# A minibinder against a Chloroflexia maleylpyruvate isomerase domain

The starting design was a 63-residue minibinder that laid its third helix and two strands against a helical face of the target, the maleylpyruvate isomerase N-terminal domain-containing protein from a Chloroflexia bacterium. All structures and binding outcomes here are computed predictions, with no affinity measurements behind them.

Target sequence: MNAMDVVRFGHLTLLGTLEPSAMDVIDRPGACGNWSVKDIVAHLGSYELVLIGILDEVSGDGSSTILDQYRDLGPEFNDAEVIKRRDQDFDGVLNELNRAHGTVLERLSTFTPERLGFGGTIPWYGDEYSLDDLLVYMYYGHKREHAAQIAVFREAGSAKR

Starting binder sequence: MALTKKEIEEIVEKENLDKLKEYVYFEDGKYKYYDTLGITQEHDELDDALIDFYLDLKWELLR

Structure prediction before any mutation:
Amino acid sequence: MNAMDVVRFGHLTLLGTLEPSAMDVIDRPGACGNWSVKDIVAHLGSYELVLIGILDEVSGDGSSTILDQYRDLGPEFNDAEVIKRRDQDFDGVLNELNRAHGTVLERLSTFTPERLGFGGTIPWYGDEYSLDDLLVYMYYGHKREHAAQIAVFREAGSAKR
Amino acid sequence: MALTKKEIEEIVEKENLDKLKEYVYFEDGKYKYYDTLGITQEHDELDDALIDFYLDLKWELLR
């Protein structure tokens, strides 16, 4: 399995649903619970930054404030990170996500397939959970699920003829 | 047609992307398949469609 393909295809699926559209649709609540499409993008940007933090910690290259918050806040992390970004416009949150995605690809290029497959690399997910599992679950499937939410929400907002 | 759980397990274990060609179709200039969420995914290249489909199946086994 190629970790770069996992992360790239997950991201491309999301981007495919983010075609330019009217700003009132982008900011309208309800795409995911109370979140707007912009909020979903902000949320996914925060998760890309968490992945950078995980990859840096695993490689011994430093610490990450957002990774610490991810571990400390538990279920409250998602809304907290969305609230932090509420004052940014859509281009701002999208640019943050895309820049973080580029950094993820750079970091992943330094990992071997063997290293990506080590169990227990992410201790709060258990002894059998690997970086490969994280990438498929949270950076491929998670983005695909949110992409589906966005697509359905935008279809409902864009009256059919 | 939908793949069974057993078929998904065999494809993922053997990394048998060639088997997935039976479930990818060409329509409107795109290579398409129905993913495990029931959504049509589209790609310009057959190889990308096959890789993406394999990843979708691997995700299905993890969740």

The binding site joined the target's N-terminal stretch, including Met1, Asp5, Val6 and Phe9, to a later helical stretch running from Asp132 to Ala151. On the binder's helix 3, Asp48 and Ile51 lay against the target's Phe9, Leu55 reached from Met1 across to Tyr140, and Asp52 and Asp56 formed salt bridges with Arg144. Farther along, the binder's Trp59 and Leu62 met the target's Val136, and its terminal Arg63 paired with Glu145. The strands and their connecting loop contributed Tyr33, Leu37, Ile39, Gln41 and His43, which touched the target around Arg144, Ala148 and Phe9.

Each mutant carried one or two swaps in the binder and was compared with the parent, meaning the best design up to that point.

## Helix 3 across the target's face

Leu55Arg/Arg63Lys was predicted to weaken binding severely. In the parent, Leu55 had packed against the target's Met1, Asp5, Val6, Phe9 and Tyr140, while Arg63 had touched Tyr137 and paired with Glu145. The mutant could not be placed reliably on the target. Putting a charge into the largely nonpolar patch around position 55 was a plausible cause, although the two swaps were not separated.

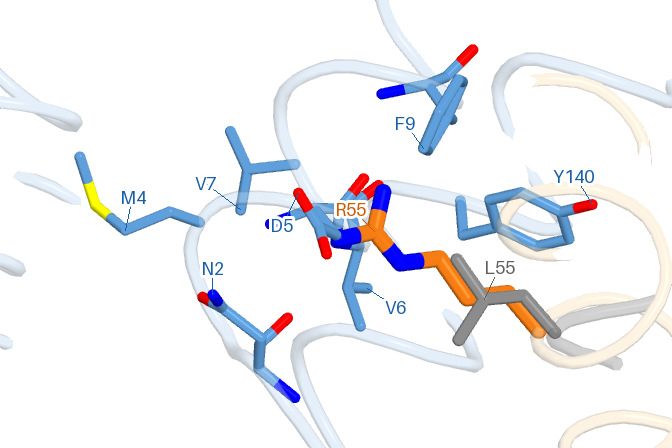
Leu55Arg laid onto the parent's pose near the target's Asp5, Val6, Phe9 and Tyr140, with the old side chain gray, the new one orange and target residues blue. Dashes in these pictures mark polar contacts in a single prediction; some don't hold up in repeat predictions, and the text doesn't count them.

Tyr33Thr/Asp52Leu was also predicted to destabilize the complex greatly, and no dependable pose emerged. Tyr33, on strand 2, had hydrogen-bonded to the target's Arg144. Asp52 had formed a salt bridge with that arginine, hydrogen-bonded to Tyr140 and rested on Phe9. Threonine is much shorter than tyrosine and leucine has no polar side-chain group, so the pair probably left Arg144 short of partners.

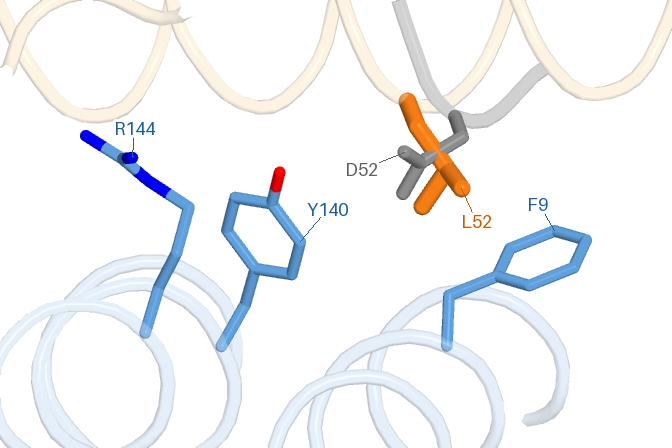
Asp52Leu beside the target's Phe9, Tyr140 and Arg144.

Lys58Arg was predicted to strengthen binding, and this mutant became the parent. The lysine on helix 3 had only grazed the target's Val136, whereas arginine packed against it and formed a salt bridge with Asp133. The broad guanidinium group, well suited to pairing with a carboxylate, likely accounted for the gain, which came even though the binder's Arg63 lost its salt bridge with Glu145.

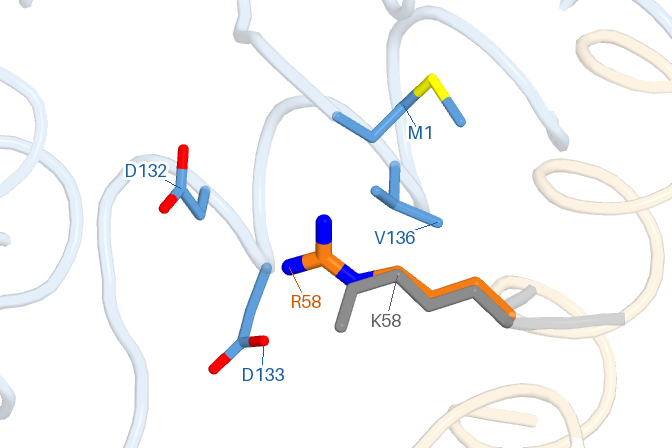
Lys58Arg with the target's Met1, Asp132, Asp133 and Val136.

## The ends of the interface

With Leu62Tyr, predicted binding weakened sharply. Leu62, near the end of helix 3, had nestled against the target's Asp133, Val136 and Tyr137. The tyrosine mutant gave no trustworthy pose, which suggested that a larger, rigid ring did not fit where the leucine had sat.

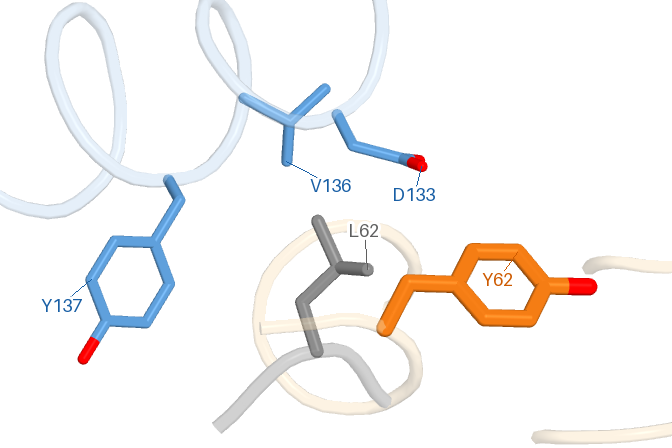
Leu62Tyr laid onto the parent's pose by the target's Asp133, Val136 and Tyr137.

Leu17Phe, in helix 2, was predicted to weaken binding. Leucine had touched the target's Met1, but phenylalanine kept no consistent contact with the target. The larger side chain thus offered no extra packing, and it may have sat less comfortably within the binder itself.

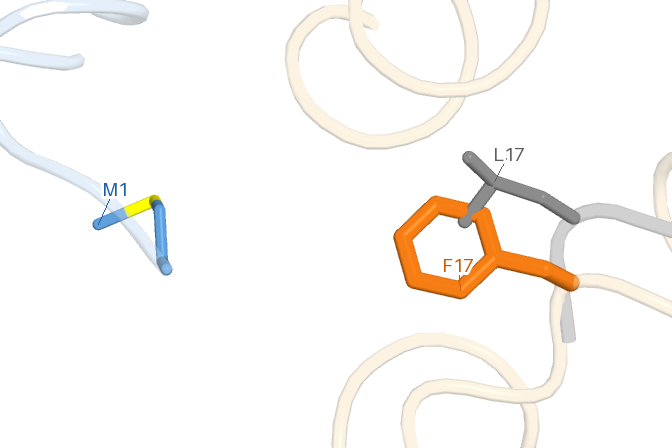
Leu17Phe near the target's Met1.

For Arg58Glu/Leu62Phe, the prediction was a greatly destabilized complex. The swaps removed both the arginine paired with the target's Asp133 and the leucine against Val136 and Tyr137, and the binder no longer docked convincingly. Glutamate would have faced a like charge at Asp133, and phenylalanine may have crowded its neighbors, but this mutant alone could not apportion the loss.

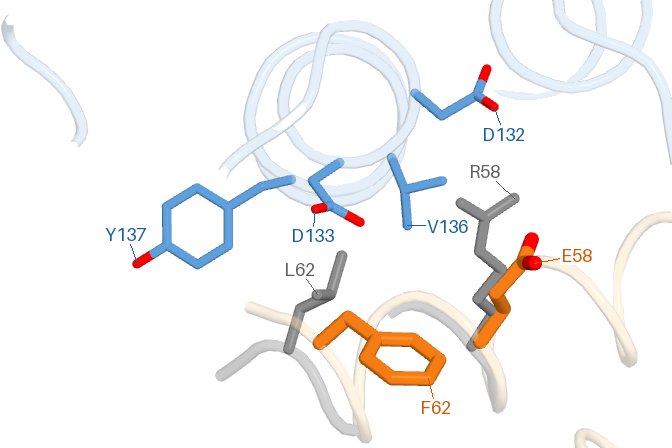
Arg58Glu/Leu62Phe laid onto the parent's pose near the target's Asp132, Asp133, Val136 and Tyr137.

Leu62Glu was predicted to weaken binding drastically, again leaving the pose uncertain. Glutamate is close to leucine in size, so bulk was an unlikely explanation here. More probably, a carboxylate was a poor substitute for nonpolar packing on the target's Val136 and Tyr137, particularly next to the acidic Asp133.

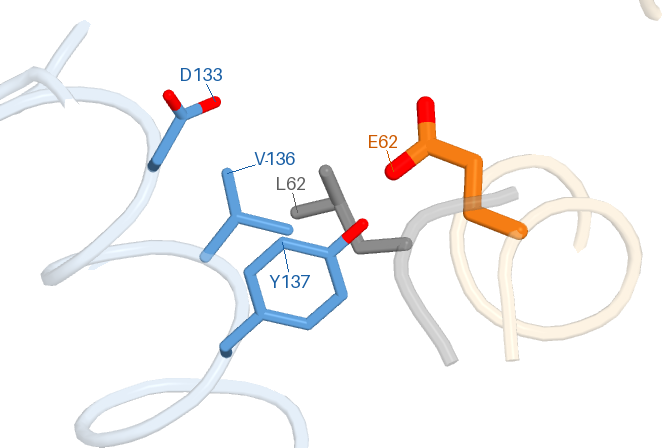
Leu62Glu with the target's Asp133, Val136 and Tyr137.

At the binder's C terminus, Arg63Met was predicted to destabilize the complex. Both side chains merely brushed the target's Tyr137 and Glu145, so the contacts did not explain the result. A positive charge near Glu145 may have helped even without a steady salt bridge.

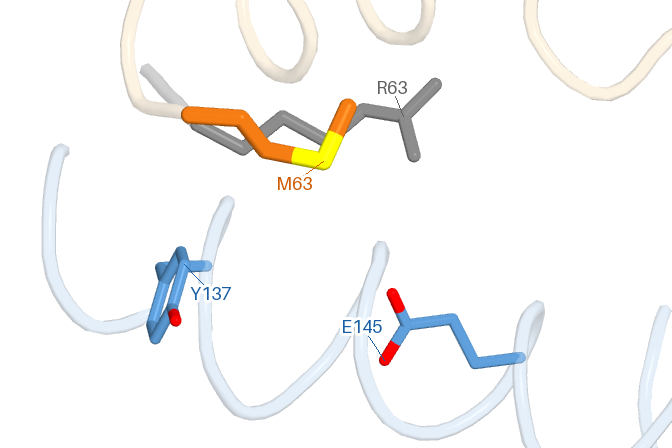
Arg63Met near the target's Tyr137 and Glu145.

## Helix 3 along Met1, Phe9 and Tyr140

Predicted binding weakened with Tyr54Trp. Either ring packed on the target's Met1, and the differences appeared elsewhere. The binder's Gln41 gained hydrogen bonds to Thr13 and Arg144, and Arg63 regained its salt bridge with Glu145. However, a salt bridge between the binder's Asp35 and Arg144 disappeared, as did the packing of Ile39 on Ala148 and of Trp59 on Arg144. The larger ring seemed to shift the binder at a net cost.

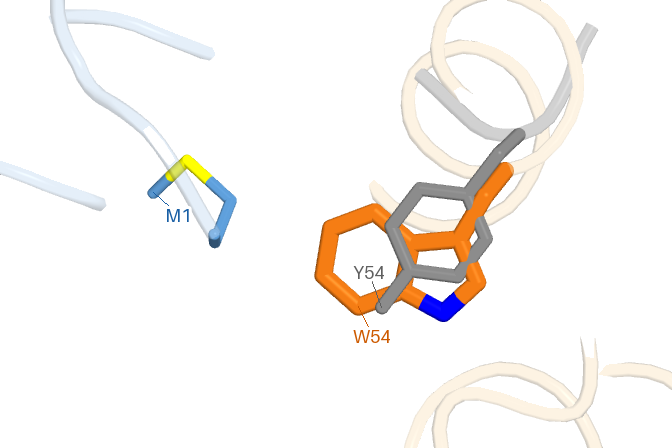
Tyr54Trp against the target's Met1.

Asp48Ile/Leu55Tyr was predicted to weaken binding as well. Ile48 packed on the target's Phe9, as aspartate had. Tyr55 kept leucine's contacts with Met1, Val6, Phe9 and Tyr140, and it added contact with Asp5 and a hydrogen bond to the backbone of Asn2. Meanwhile the binder's His43 came off Phe9. The extra bulk may have disturbed the fit, though neither swap could be singled out.

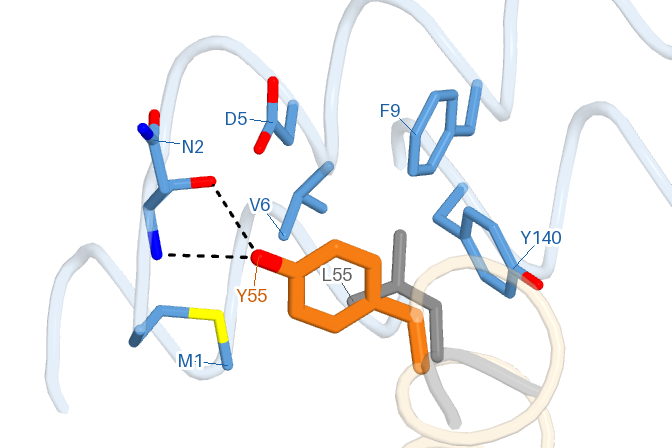
Leu55Tyr among the target's Met1, Asn2, Asp5, Val6, Phe9 and Tyr140.

The modelled complex was destabilized by Asp52Thr/Tyr54Trp. Thr52 packed on the target's Tyr140 and kept a backbone hydrogen bond to it, but lacked aspartate's side-chain hydrogen bond, its salt bridge with Arg144 and its contact with Phe9. Trp54 stayed on Met1. Elsewhere, the binder's Glu15 gained a hydrogen bond to the Met1 backbone and Gln41 one to Arg144, while Asp56 bonded to Tyr140 through its side chain instead of its backbone. Ile39 left Ala148 and His43 left Phe9. Since Tyr54Trp was unfavorable alone, the cost of threonine remained unclear.

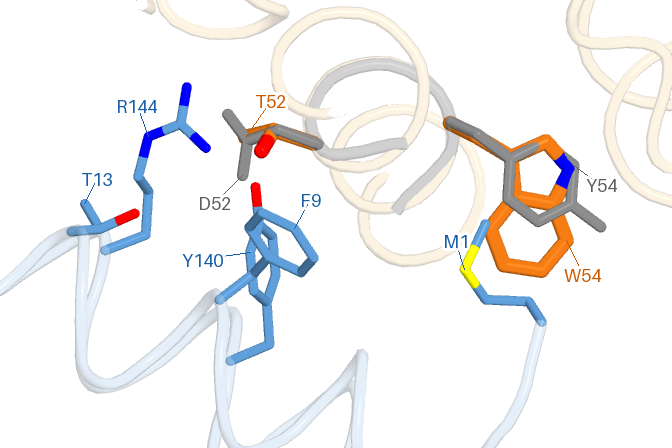
Asp52Thr/Tyr54Trp with the target's Met1, Phe9, Thr13, Tyr140 and Arg144.

## The Val136 and Tyr140 surface

On its own, Leu62Phe was predicted to weaken binding severely. Leucine's packing on the target's Asp133, Val136 and Tyr137 gave way to a complex with no settled pose. This swap was therefore enough to produce a loss like that of Arg58Glu/Leu62Phe. It also suggested that the trouble with tyrosine had been the ring more than the hydroxyl.

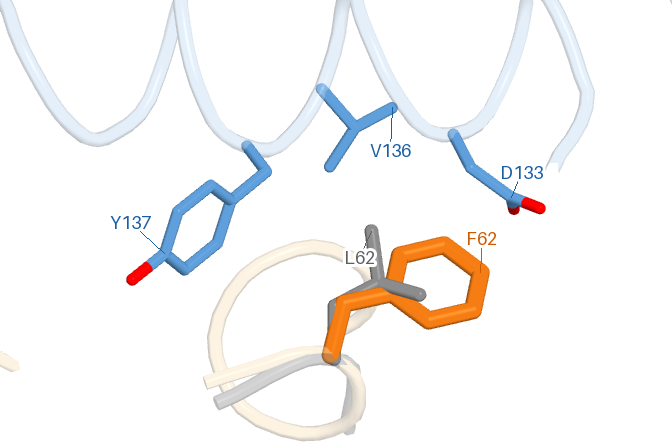
Leu62Phe beside the target's Asp133, Val136 and Tyr137.

Asp56Glu was predicted to destabilize the complex despite preserving the charge. The backbone hydrogen bond to the target's Tyr140 remained, but glutamate did not reproduce aspartate's salt bridge with Arg144, and the binder's Tyr33 lost its hydrogen bond to that arginine. A carboxylate placed farther out may have unsettled the arrangement around Arg144.

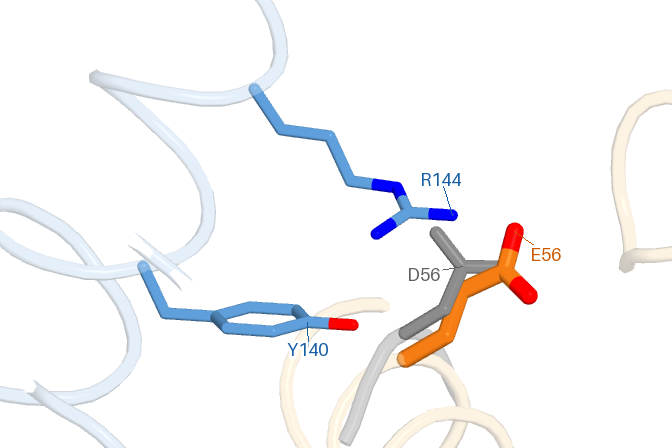
Asp56Glu with the target's Tyr140 and Arg144.

Ile51Thr/Leu55Ile was predicted to strengthen binding, and both swaps were carried forward. Position 51 stayed on the target's Phe9 and traded Met1 for Asp5. Ile55 retained Met1, Val6 and Tyr140 and also reached Asp5, though its contact with Phe9 was less evident. The binder's Asp56 now packed on Tyr140, while Asp35 lost its salt bridge with Arg144. A small polar residue beside Asp5 and a reshaped nonpolar one beside Val6 may have seated the helix better, but their contributions were not separated.

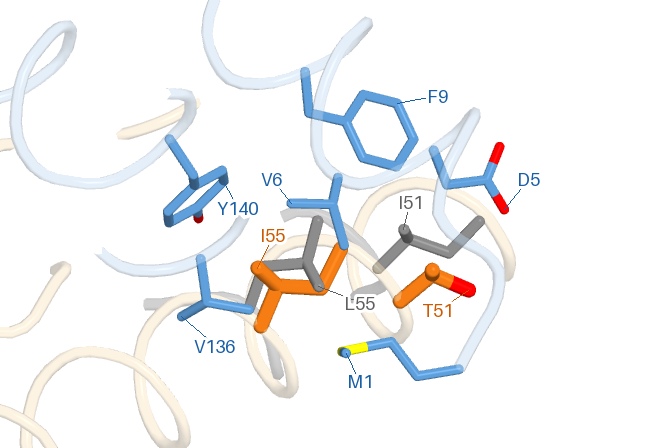
Ile51Thr/Leu55Ile with the target's Met1, Asp5, Val6, Phe9, Val136 and Tyr140.

A large drop in predicted binding followed Trp59Asp. The tryptophan on helix 3 had spread across the target's Tyr137, Tyr140, Gly141, Arg144 and Glu145, and without it no reliable pose was found. Glycine leaves room on a helix surface that a broad ring can fill. Aspartate would have left that space empty and brought a negative charge near Glu145.

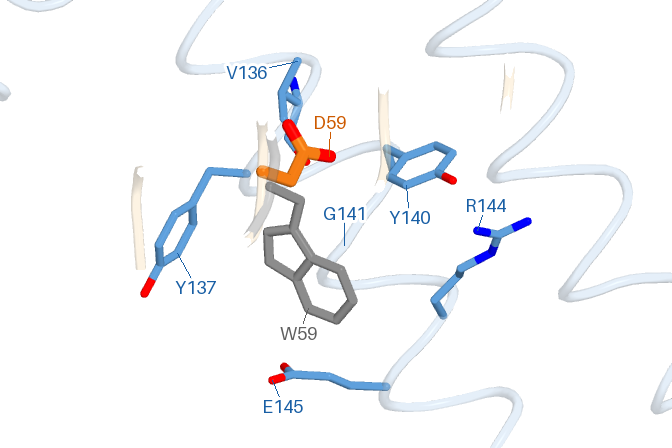
Trp59Asp laid onto the parent's pose by the target's Val136, Tyr137, Tyr140, Gly141, Arg144 and Glu145.

## The strands and helix 3 around Arg144

Tyr33Arg/His43Asp was predicted to weaken binding. On strand 2, a hydrogen bond to the target's Arg144 was replaced by a positive charge close to it. On strand 3, histidine had packed on Phe9, whereas aspartate made no lasting contact. Either change could have been costly, and a restored salt bridge from the binder's Asp35 to Arg144 and new packing of Asp52 on Tyr140 evidently did not compensate.

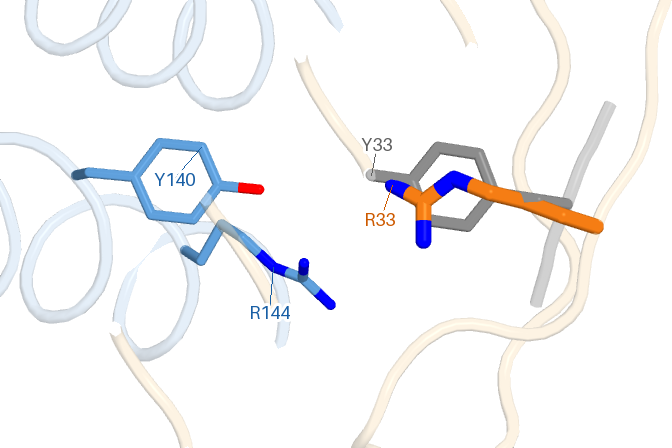
Tyr33Arg near the target's Tyr140 and Arg144.

Ile55Leu/Arg63Leu was predicted to destabilize the complex greatly, leaving no credible pose. Ile55 had packed on the target's Met1, Asp5, Val6 and Tyr140, while Arg63 had only skimmed Tyr137 and Glu145. Those contacts did not explain so large a loss. Earlier parents had tolerated leucine at 55, which cast suspicion on the uncharged residue at 63, but they had also carried Ile51 rather than Thr51.

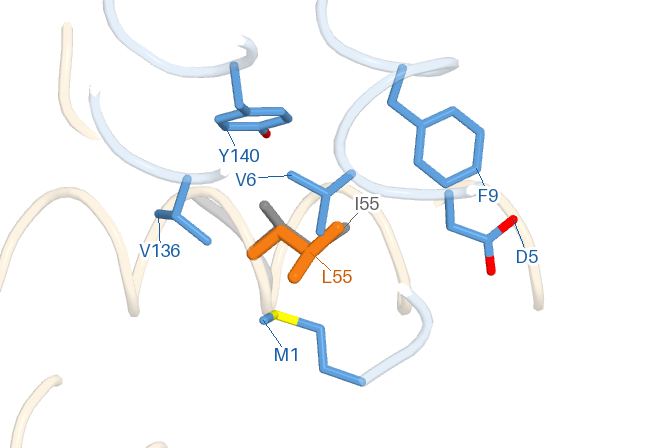
Ile55Leu laid onto the parent's pose among the target's Met1, Asp5, Val6, Phe9, Val136 and Tyr140.

Asp56Asn was predicted to stabilize the complex, making this mutant the next parent. Asparagine kept the packing on the target's Tyr140 and the backbone hydrogen bond to it, but gave up the salt bridge with Arg144. That bridge was apparently dispensable, so its loss alone was unlikely to explain the glutamate result. With the binder's Asp52 already serving Arg144, a neighboring acid may have cost more to desolvate than it returned.

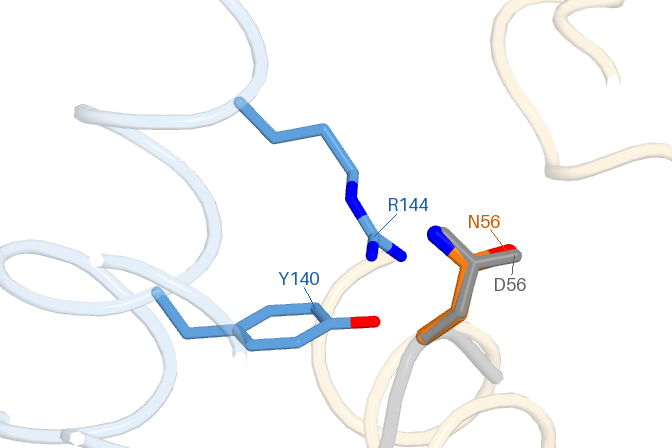
Asp56Asn with the target's Tyr140 and Arg144.

Gln41Ile/Asn56Arg was predicted to strengthen binding further, and both swaps were kept. On strand 3, isoleucine gave up glutamine's hydrogen bond to the target's Arg144 but still packed against it. Arg56 preserved the packing and backbone hydrogen bond at Tyr140, although its charge lay close to Arg144. The binder's Ile55 lost its remaining contact with Phe9, and Leu62 drew away from Asp133. These contacts offered no clear reason for the gain, and neither swap was tested alone.

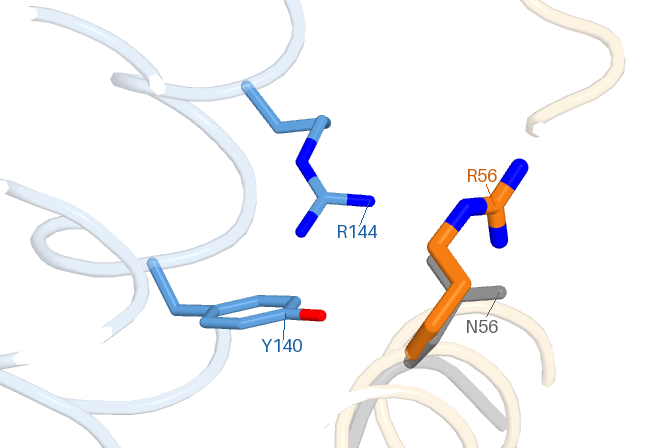
Asn56Arg beside the target's Tyr140 and Arg144.

## The resulting complex

The Gln41Ile/Asn56Arg mutant was the best design overall. Relative to the start it carried Gln41Ile/Ile51Thr/Leu55Ile/Asp56Arg/Lys58Arg, and it was predicted to bind far more strongly, with a confidently modelled interface.

Final binder sequence: MALTKKEIEEIVEKENLDKLKEYVYFEDGKYKYYDTLGITIEHDELDDALTDFYIRLRWELLR

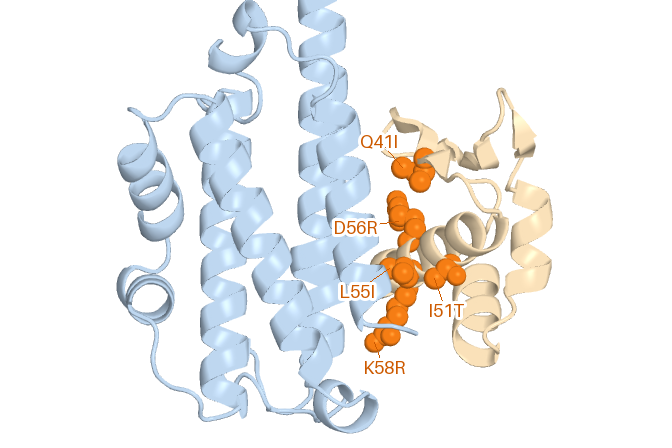
The whole final complex, with the target pale blue, the binder pale orange and the side chains that differ from the start as orange spheres.

## What the target wanted from a binder

The predictions favored a helix with closely fitted nonpolar side chains. The binder's position 59 called for a broad ring such as tryptophan over the target's Gly141 and Tyr140. Position 62 called for leucine against Val136, with aromatic rings and glutamate strongly disfavored. At 55, an aliphatic residue suited the patch formed by Met1, Val6 and Tyr140, with isoleucine alongside Thr51 doing best. Mutants carrying arginine or tyrosine at 55 fared worse, though each included another swap.

Around this core, the predictions favored arginine at the binder's position 58 to pair with the target's Asp133, and retention of Arg63 near Glu145. The best designs kept Tyr33 and Asp52 as polar partners for Arg144 and His43 against Phe9, although those positions were only changed in double mutants. Position 56 did not need an acid: asparagine was favored, as was arginine together with Ile41, and both kept contact with Tyr140. Glutamate at 56 and larger side chains at 17 or 54, next to the target's Met1, were changes to avoid.